Student: A lone tyrosine sits among the lysines and arginines at this site on YaaA, an S4 domain protein. The target sequence is: MKTIYIHSEYITLGQLLKFAGIIRNGGEAKSYLATHEVKVNGEFDNRRGRKLRDGDQVFIDNKDFLIKNNVCTE
The starting antibody Fv is: VH: DVQLQESGPSLVKPSQTLSLTCSVTGDIDEDDYWSWIRKFPGNRLEYMGYVLDDGDAHYNPSLKSRISITRDTSKNQYYLDLNSVTTEDTATYYCANEDFDYWGQGTLVTVSA VL: DIVLTQSPATLSVTPGNSVSLSCRASQSILEHLHWYQQKSHESPRLLIKAADTLASGIPSRFSGSGSGTDFTLSINSVETEDFGMYFCQQNFGTLSTFGGGTKLEIK

Folding the sequences together gives this model.
Amino acid sequence: MKTIYIHSEYITLGQLLKFAGIIRNGGEAKSYLATHEVKVNGEFDNRRGRKLRDGDQVFIDNKDFLIKNNVCTE
Amino acid sequence: DVQLQESGPSLVKPSQTLSLTCSVTGDIDEDDYWSWIRKFPGNRLEYMGYVLDDGDAHYNPSLKSRISITRDTSKNQYYLDLNSVTTEDTATYYCANEDFDYWGQGTLVTVSA
Amino acid sequence: DIVLTQSPATLSVTPGNSVSLSCRASQSILEHLHWYQQKSHESPRLLIKAADTLASGIPSRFSGSGSGTDFTLSINSVETEDFGMYFCQQNFGTLSTFGGGTKLEIK
Repeated sequence: MKTIYIHSEYITLGQLLKFAGIIRNGGEAKSYLATHEVKVNGEFDNRRGRKLRDGDQVFIDNKDFLIKNNVCTE
Repeated sequence: DVQLQESGPSLVKPSQTLSLTCSVTGDIDEDDYWSWIRKFPGNRLEYMGYVLDDGDAHYNPSLKSRISITRDTSKNQYYLDLNSVTTEDTATYYCANEDFDYWGQGTLVTVSA
Repeated sequence: DIVLTQSPATLSVTPGNSVSLSCRASQSILEHLHWYQQKSHESPRLLIKAADTLASGIPSRFSGSGSGTDFTLSINSVETEDFGMYFCQQNFGTLSTFGGGTKLEIK
């Protein structure tokens, strides 16, 4: 399982695809998600705009990713 | 193809709010992110921020207290508001799509008394 | 945020010669580095996307290479219309950033 550290409240699923090296630009996200299975917290999700927050687990490309937020707001 | 066009005033006085509109036509993907960028007289580019398809916006931290980026999905229009401007905000303002392969022509905004 | 450092700041070249422009990222951005040309009074024009892919309508004398932190734009046999500003841009992080630019001018 790979941990992805984010400095914002969330990143989108499309942004994660870029960060993980699965797609080369944002325009590819919709096509990839339409043709591949992606799970967020164990449930299928194909929305490029799906917001991923601290503690979310994402299964992509036969790999598990854990989202960790380094920014805590009080 | 997508076409973008910036519009708004070319002259704004200090302390006022700079308000610009980006109008988008053509083969629009409603899931796209739309960005504002500005170019200062010294040819430096500054990424200002973007707005998501649901209206949430993300801003350059250097502008976060003064900037608002919003959208009207029914009109395919995207708006930039920059509050409390100074002469240092004089720049050419551009809008662009998520992958920056489509840019507007740019609009020069001068901040002067 | 991710800082992009372009070098040199200015590059003087005689038309017909070849040049290379450098862009270095403060952290790995994989291949998510893009190159733009901007001439006076024009919008930026995408040249190279994703480090090495020539954009539609761009002459083959332009090419890009690199990954991770070190990227290069190459212009083989510079033509007079190639003079102007060149910017790199990363679209990897949650906010995009631009390099400071390289001015390509006639020697």

Tutor: Every structure and change in binding here is computed, not measured. Binder residues carry HC or LC, for heavy or light chain, and are numbered sequentially along each. Unprefixed residues, like that tyrosine, Y10, are the target's.

Student: HC D32 pairs with R48, HC Y50 hydrogen-bonds to Q15, and HC L52 lies against Y10 and T12. Do HC D32->T, HC Y50->S and HC L52->H favour or disfavour binding?

Tutor: They strongly disfavour predicted binding. No reliable pose emerges, so blame is hard to place, though threonine cannot keep the salt bridge.

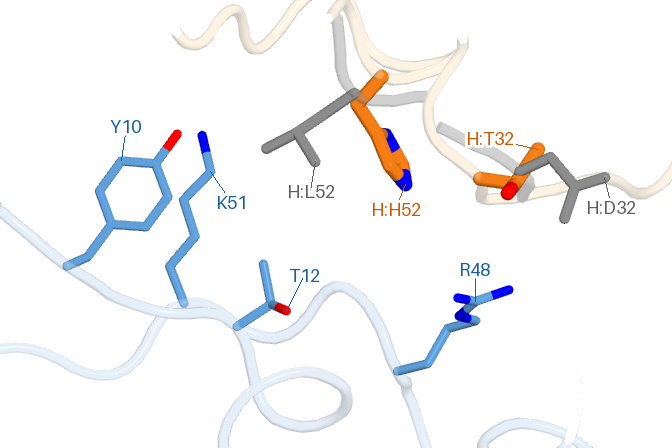
HC L52->H and HC D32->T are overlaid on the starting pose near Y10 and R48, with old side chains gray, new ones orange and target residues blue. In every panel, a dashed line is a polar contact in that particular model; the text goes by what most predictions agree on, which may be fewer bonds.

Student: HC D99 contacts N25 through G27, LC H32 hydrogen-bonds to the K18 and R24 backbones, and LC T94 grazes S8, I11 and Q15. Do HC D99->E, LC H32->F and LC T94->V leave binding unchanged?

Tutor: No, predicted binding goes up, and this mutant becomes the running best. LC F32 rests against K18, I23, R24 and N25, HC E99 covers G26 and G27, and LC V94 also brushes F19. Broader nonpolar packing may outweigh the lost hydrogen bonds, but no swap is tested alone.

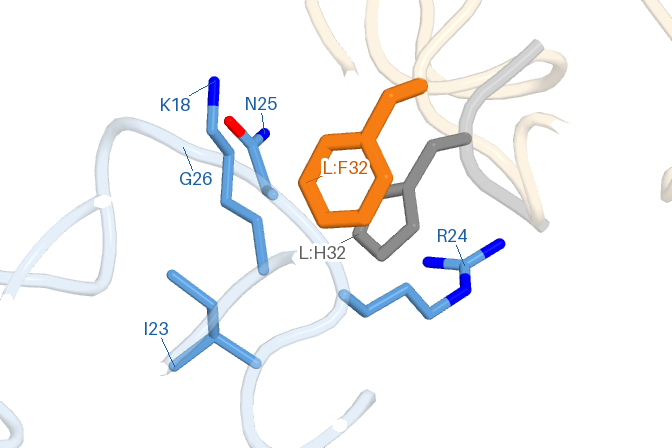
LC H32->F is shown with K18, I23, R24 and N25.

Student: LC A50 touches N25, LC N91 makes a backbone hydrogen bond with K18, and LC F92 meets F19. What are LC A50->L, LC N91->D and LC F92->S likely to do?

Tutor: Likely diminish binding sharply. The model finds no convincing placement. Serine offers F19 little surface, which may be part of it.

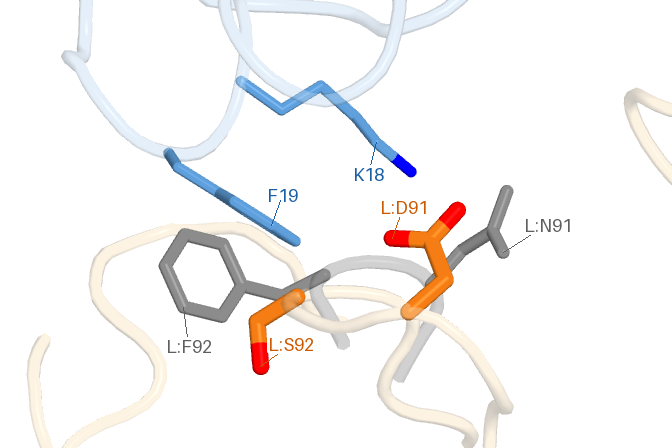
LC F92->S and LC N91->D are overlaid on the earlier pose beside K18 and F19.

Student: LC F32 covers K18 and I23 through N25, framework residue LC K49 skims N25, and LC V94 brushes I11 and F19. Comment on LC F32->Y, LC K49->Y and LC V94->I.

Tutor: They disfavour predicted binding. Yet LC Y32 hydrogen-bonds to the K18 and I23 backbones, LC Y49 leans on N25, and LC I94 presses against I11 and F19. These added contacts don't explain the decline.

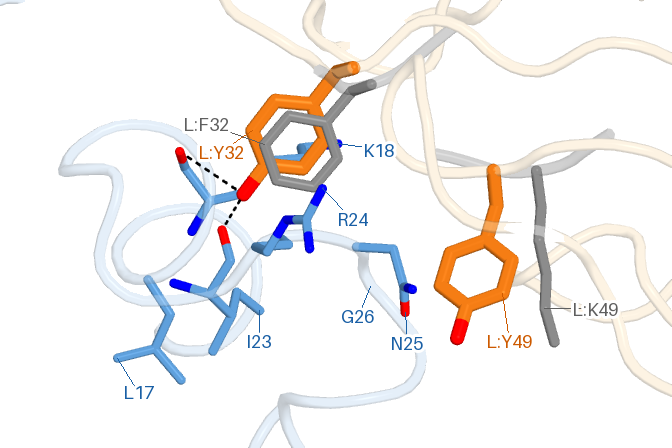
LC F32->Y and LC K49->Y appear with K18, I23, R24 and N25.

Student: LC L30 grazes K18 and G21, LC D52 pairs with R24, and LC V94 keeps its light contacts. Do LC L30->T, LC D52->P and LC V94->M leave binding unchanged?

Tutor: No, computed binding goes down. LC M94 settles against Q15 and F19, but the other two make no lasting contact. Losing the R24 salt bridge plausibly costs more than methionine adds.

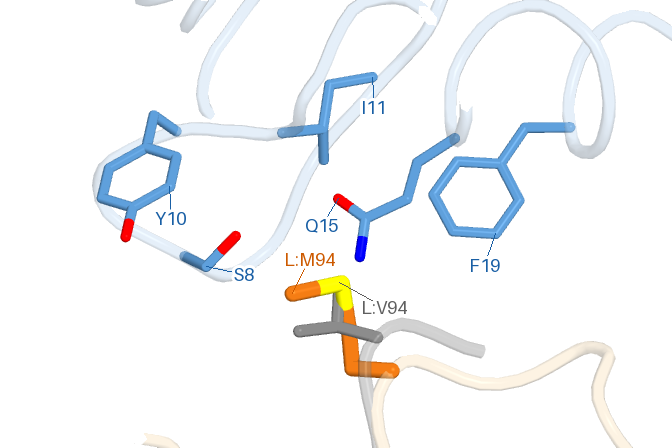
LC V94->M is shown near I11, Q15 and F19.

Student: HC E99 lies over G26 and G27, LC F32 spans K18 and I23 through N25, and LC N91 bonds to K18. What about the reversions HC E99->D and LC F32->H, with LC N91->S?

Tutor: They likely diminish binding. HC D99 bonds to the G26 backbone, but LC H32 only brushes K18 and F19, and LC S91 loses its hold. Weaker light-chain contact is a plausible cause.

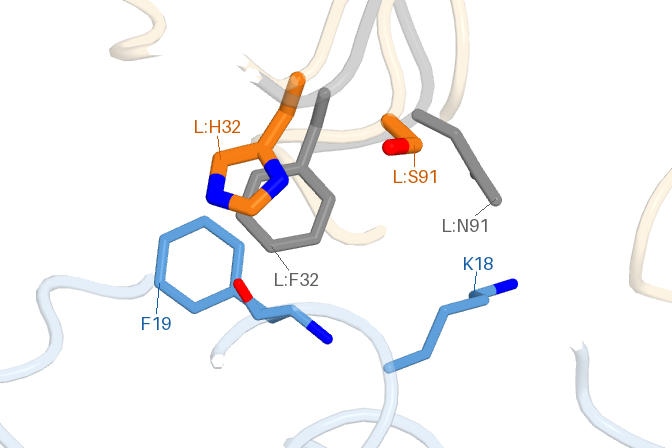
LC F32->H and LC N91->S appear beside K18 and F19, with the earlier binder overlaid on the new pose.

Student: HC Y50 bonds to Q15, LC F32 covers that same patch, and LC F92 meets F19. Do HC Y50->I, LC F32->I and LC F92->L favour or disfavour binding?

Tutor: Neither, by prediction, so the running best stays. HC I50 lets go of Q15 and LC I32 keeps only K18 and R24, but LC L92 lies against K18 and F19, and its backbone bonds to Q15. Staying hydrophobic may suffice here, or gains may offset losses.

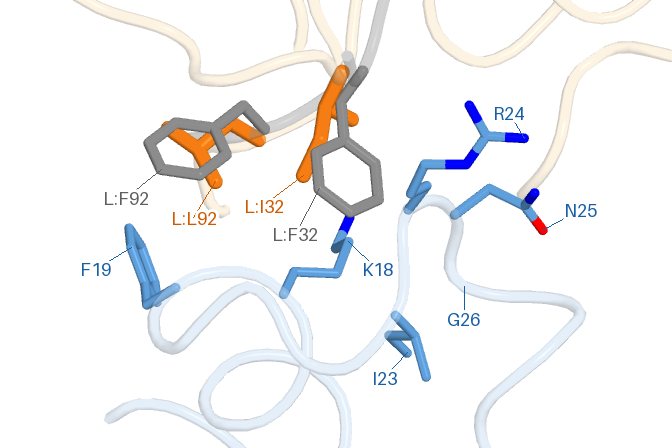
LC F32->I and LC F92->L are shown with K18, F19 and R24.

Student: HC Y50 bonds to Q15, and HC D54 forms a salt bridge with K51. Do HC Y50->K and HC D54->Y leave binding unchanged?

Tutor: No, modelled binding goes down. HC K50 hardly reaches Q15, and HC Y54 only skims R47. Removing an acid while adding a base probably suits this positive surface poorly.

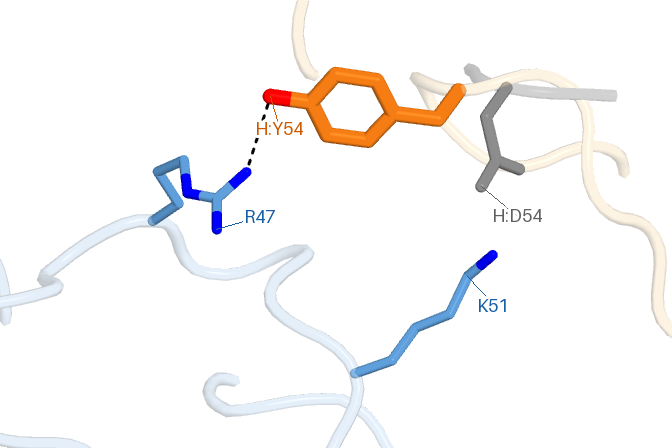
HC D54->Y appears with R47 and K51.

Student: HC E98 pairs with R48, while LC L30 grazes K18 and G21, and LC V94 brushes Q15 and its neighbours. What are HC E98->N, LC L30->K and LC V94->H likely to do?

Tutor: Likely diminish binding. LC K30 finds the F19 backbone, but HC N98 just skims R48, and LC H94 just skims Q15. Again the binder grows less negative, perhaps weakening the attraction.

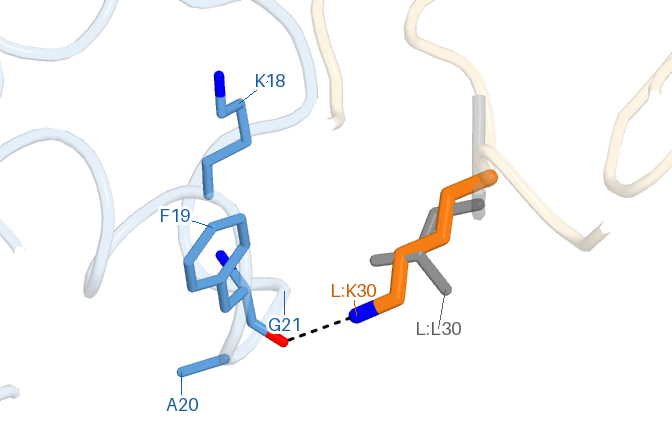
LC L30->K is shown near K18, F19 and G21.

Student: HC Y33, which initially bonds to T12, has no stable contact in the running best. HC H58 rests on Y10 and hydrogen-bonds to it. Comment on HC Y33->F with HC H58->R.

Tutor: They favour predicted binding, and both join the running best. HC F33 sits against G49. HC R58 still rests on Y10, and bonds to its backbone and to S8, while HC D53 gains a salt bridge with R47. Arginine's reach may suit this uncharged corner, and glycine lets a ring come close, but the swaps share the credit.

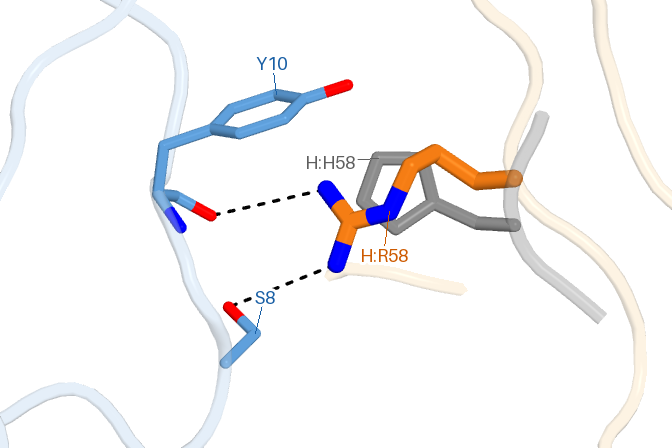
HC H58->R appears with S8 and Y10.

Student: HC D53 pairs with R47, HC D54 with K51, and HC R58 holds S8 and Y10. Do HC D53->F, HC D54->W and HC R58->Y leave binding unchanged?

Tutor: No, predicted binding drops steeply, with no trustworthy pose. The rings cannot make those salt bridges, and their bulk may crowd the loop.

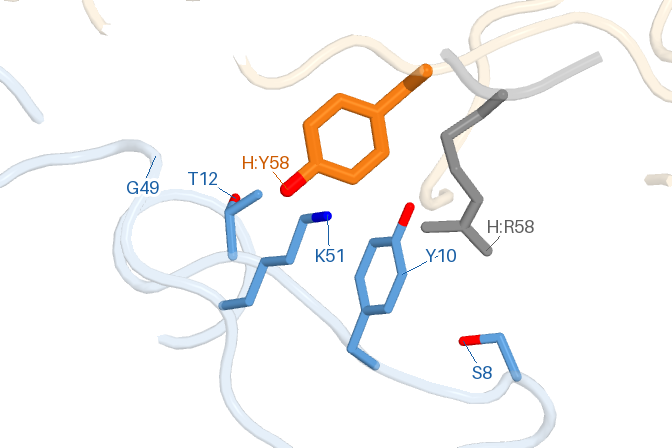
HC R58->Y is shown near S8, Y10 and T12.

Student: HC F33 touches G49, LC T53 now has no regular partner, and LC F92 lies against both K18 and F19. What are HC F33->Q, LC T53->Y and LC F92->E likely to do?

Tutor: Likely diminish binding greatly, and the complex cannot be modelled with confidence. Two packing rings turn polar, which suggests that adding an acid is no substitute for nonpolar contact.

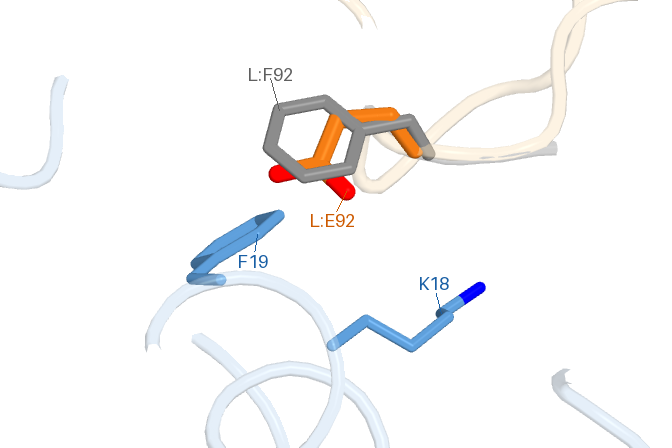
LC F92->E is overlaid on the earlier pose beside K18 and F19.

Student: HC D53 pairs with R47, and LC N91 has its backbone bond with K18. Do HC D53->P and LC N91->D favour or disfavour binding?

Tutor: They strongly disfavour predicted binding. LC D91 keeps its bond, but HC P53 loses R47, and contacts with G49, Q15 and S8 go too. Proline may reshape the loop, though the aspartate could also contribute.

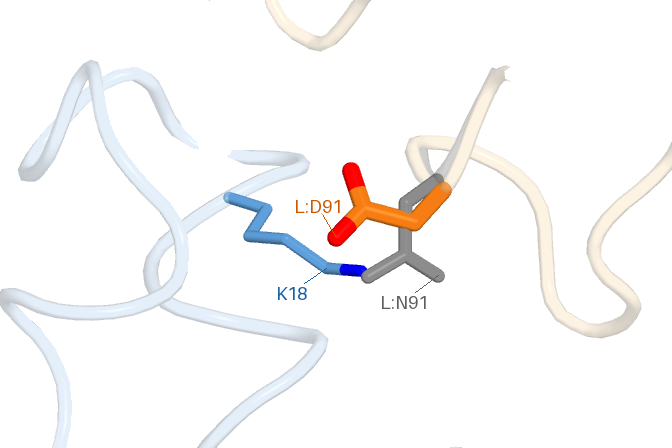
LC N91->D appears beside K18.

Student: HC Y50 bonds to Q15, LC L30 grazes K18 and G21, and LC F92 covers K18 and F19. Do HC Y50->N, LC L30->M and LC F92->R leave binding unchanged?

Tutor: No, computed binding falls a long way. HC N50 loses Q15, LC M30 makes only glancing contact, and LC R92 keeps F19 but not K18. Repulsion from that lysine is one possible reason.

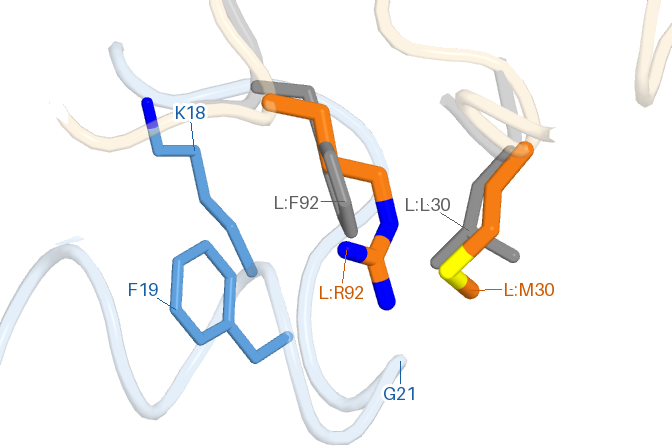
LC F92->R and LC L30->M are shown with K18, F19 and G21.

Student: HC E30 and HC F100 have no consistent target contact, while HC E99 covers G26 and G27 and bonds to the G27 backbone. What are HC E30->P, HC E99->D and HC F100->L likely to do?

Tutor: Likely next to nothing, so none is kept. HC P30 and HC L100 also lack partners, and HC D99 merely brushes the glycines. The longer acid seems dispensable here.

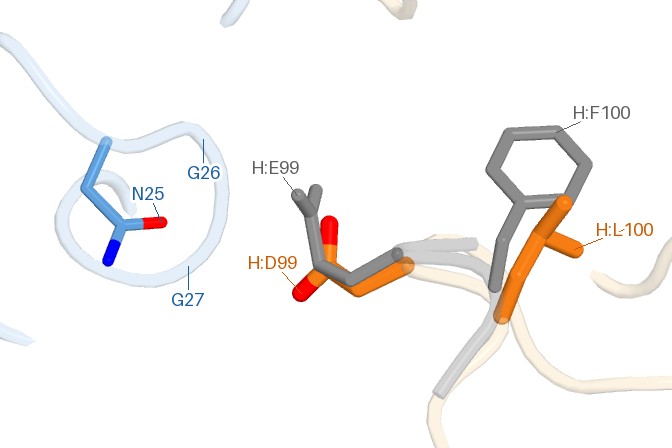
HC E99->D and HC F100->L appear with N25, G26 and G27.

Student: HC D54 pairs with K51, and LC L30 skims K18 and G21. Comment on HC D54->A with LC L30->F.

Tutor: They heavily disfavour predicted binding. Neither new residue holds the target, and HC D53 and HC D56 lose their bonds to R47 and Y10. HC D54 may help anchor that whole loop, although this pair doesn't isolate it.

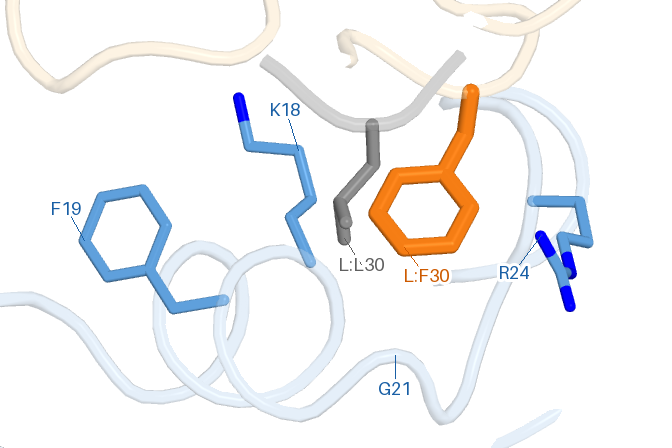
LC L30->F is shown near K18, F19, G21 and R24.

Student: HC D32 pairs with R48, HC F33 touches G49, and LC F92 covers K18 and F19. Do HC D32->T, HC F33->H and LC F92->V leave binding unchanged?

Tutor: No, predicted binding goes far down. LC V92 keeps both partners, but HC T32 only grazes R48, and HC H33 only grazes Q15. HC E99 picks up R48, yet salt bridges to K30 and R47 vanish, suggesting a disturbed heavy-chain fit.

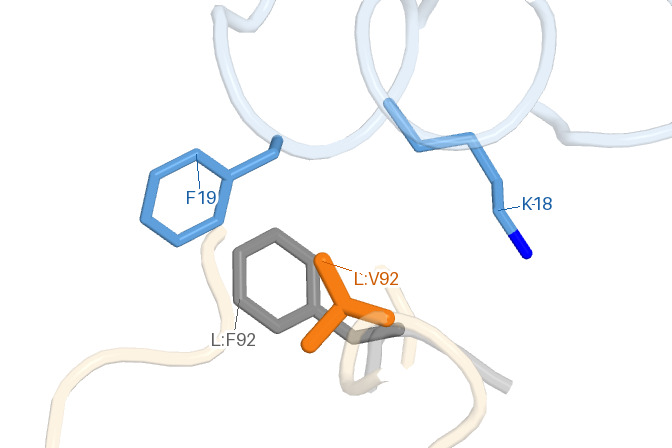
LC F92->V appears with K18 and F19.

Student: Which design comes out best overall?

Tutor: The one carrying HC Y33->F, HC H58->R, HC D99->E, LC H32->F and LC T94->V. Its predicted binding is far better than the starting design's, with moderate confidence in the interface. Its sequence is: VH: DVQLQESGPSLVKPSQTLSLTCSVTGDIDEDDFWSWIRKFPGNRLEYMGYVLDDGDARYNPSLKSRISITRDTSKNQYYLDLNSVTTEDTATYYCANEEFDYWGQGTLVTVSA VL: DIVLTQSPATLSVTPGNSVSLSCRASQSILEFLHWYQQKSHESPRLLIKAADTLASGIPSRFSGSGSGTDFTLSINSVETEDFGMYFCQQNFGVLSTFGGGTKLEIK

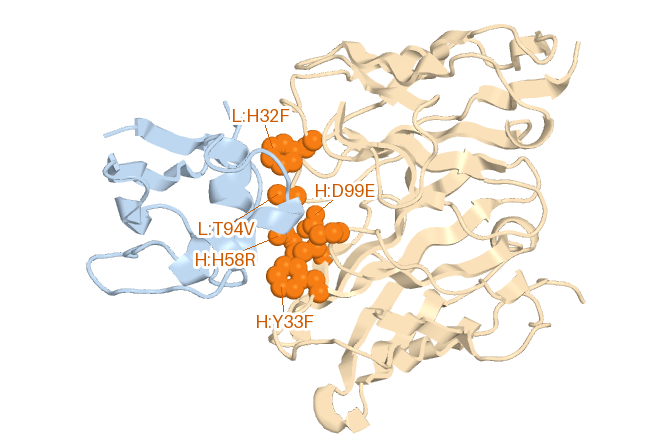
The final complex shows the target in pale blue, the binder in pale orange and the changed side chains as orange spheres.

Student: So what does this target want?

Tutor: The predictions favour acids facing its basic residues: HC D29 at K30, HC D32 and HC E98 at R48, HC D53 at R47, and HC D54 and HC D56 at K51. They favour hydrophobic packing from LC F32 along K18 and I23 through N25, LC F92 on K18 and F19, and HC F33 on G49, with HC R58 reaching S8 and Y10. One mutant tolerates isoleucine at HC 50 and LC 32 together with leucine at LC 92.

They argue against removing those acids, putting polar or charged side chains at HC 50 or LC 92, enlarging LC V94, or replacing LC N91 or LC L30. Because the swaps always come in groups, each preference is an inference.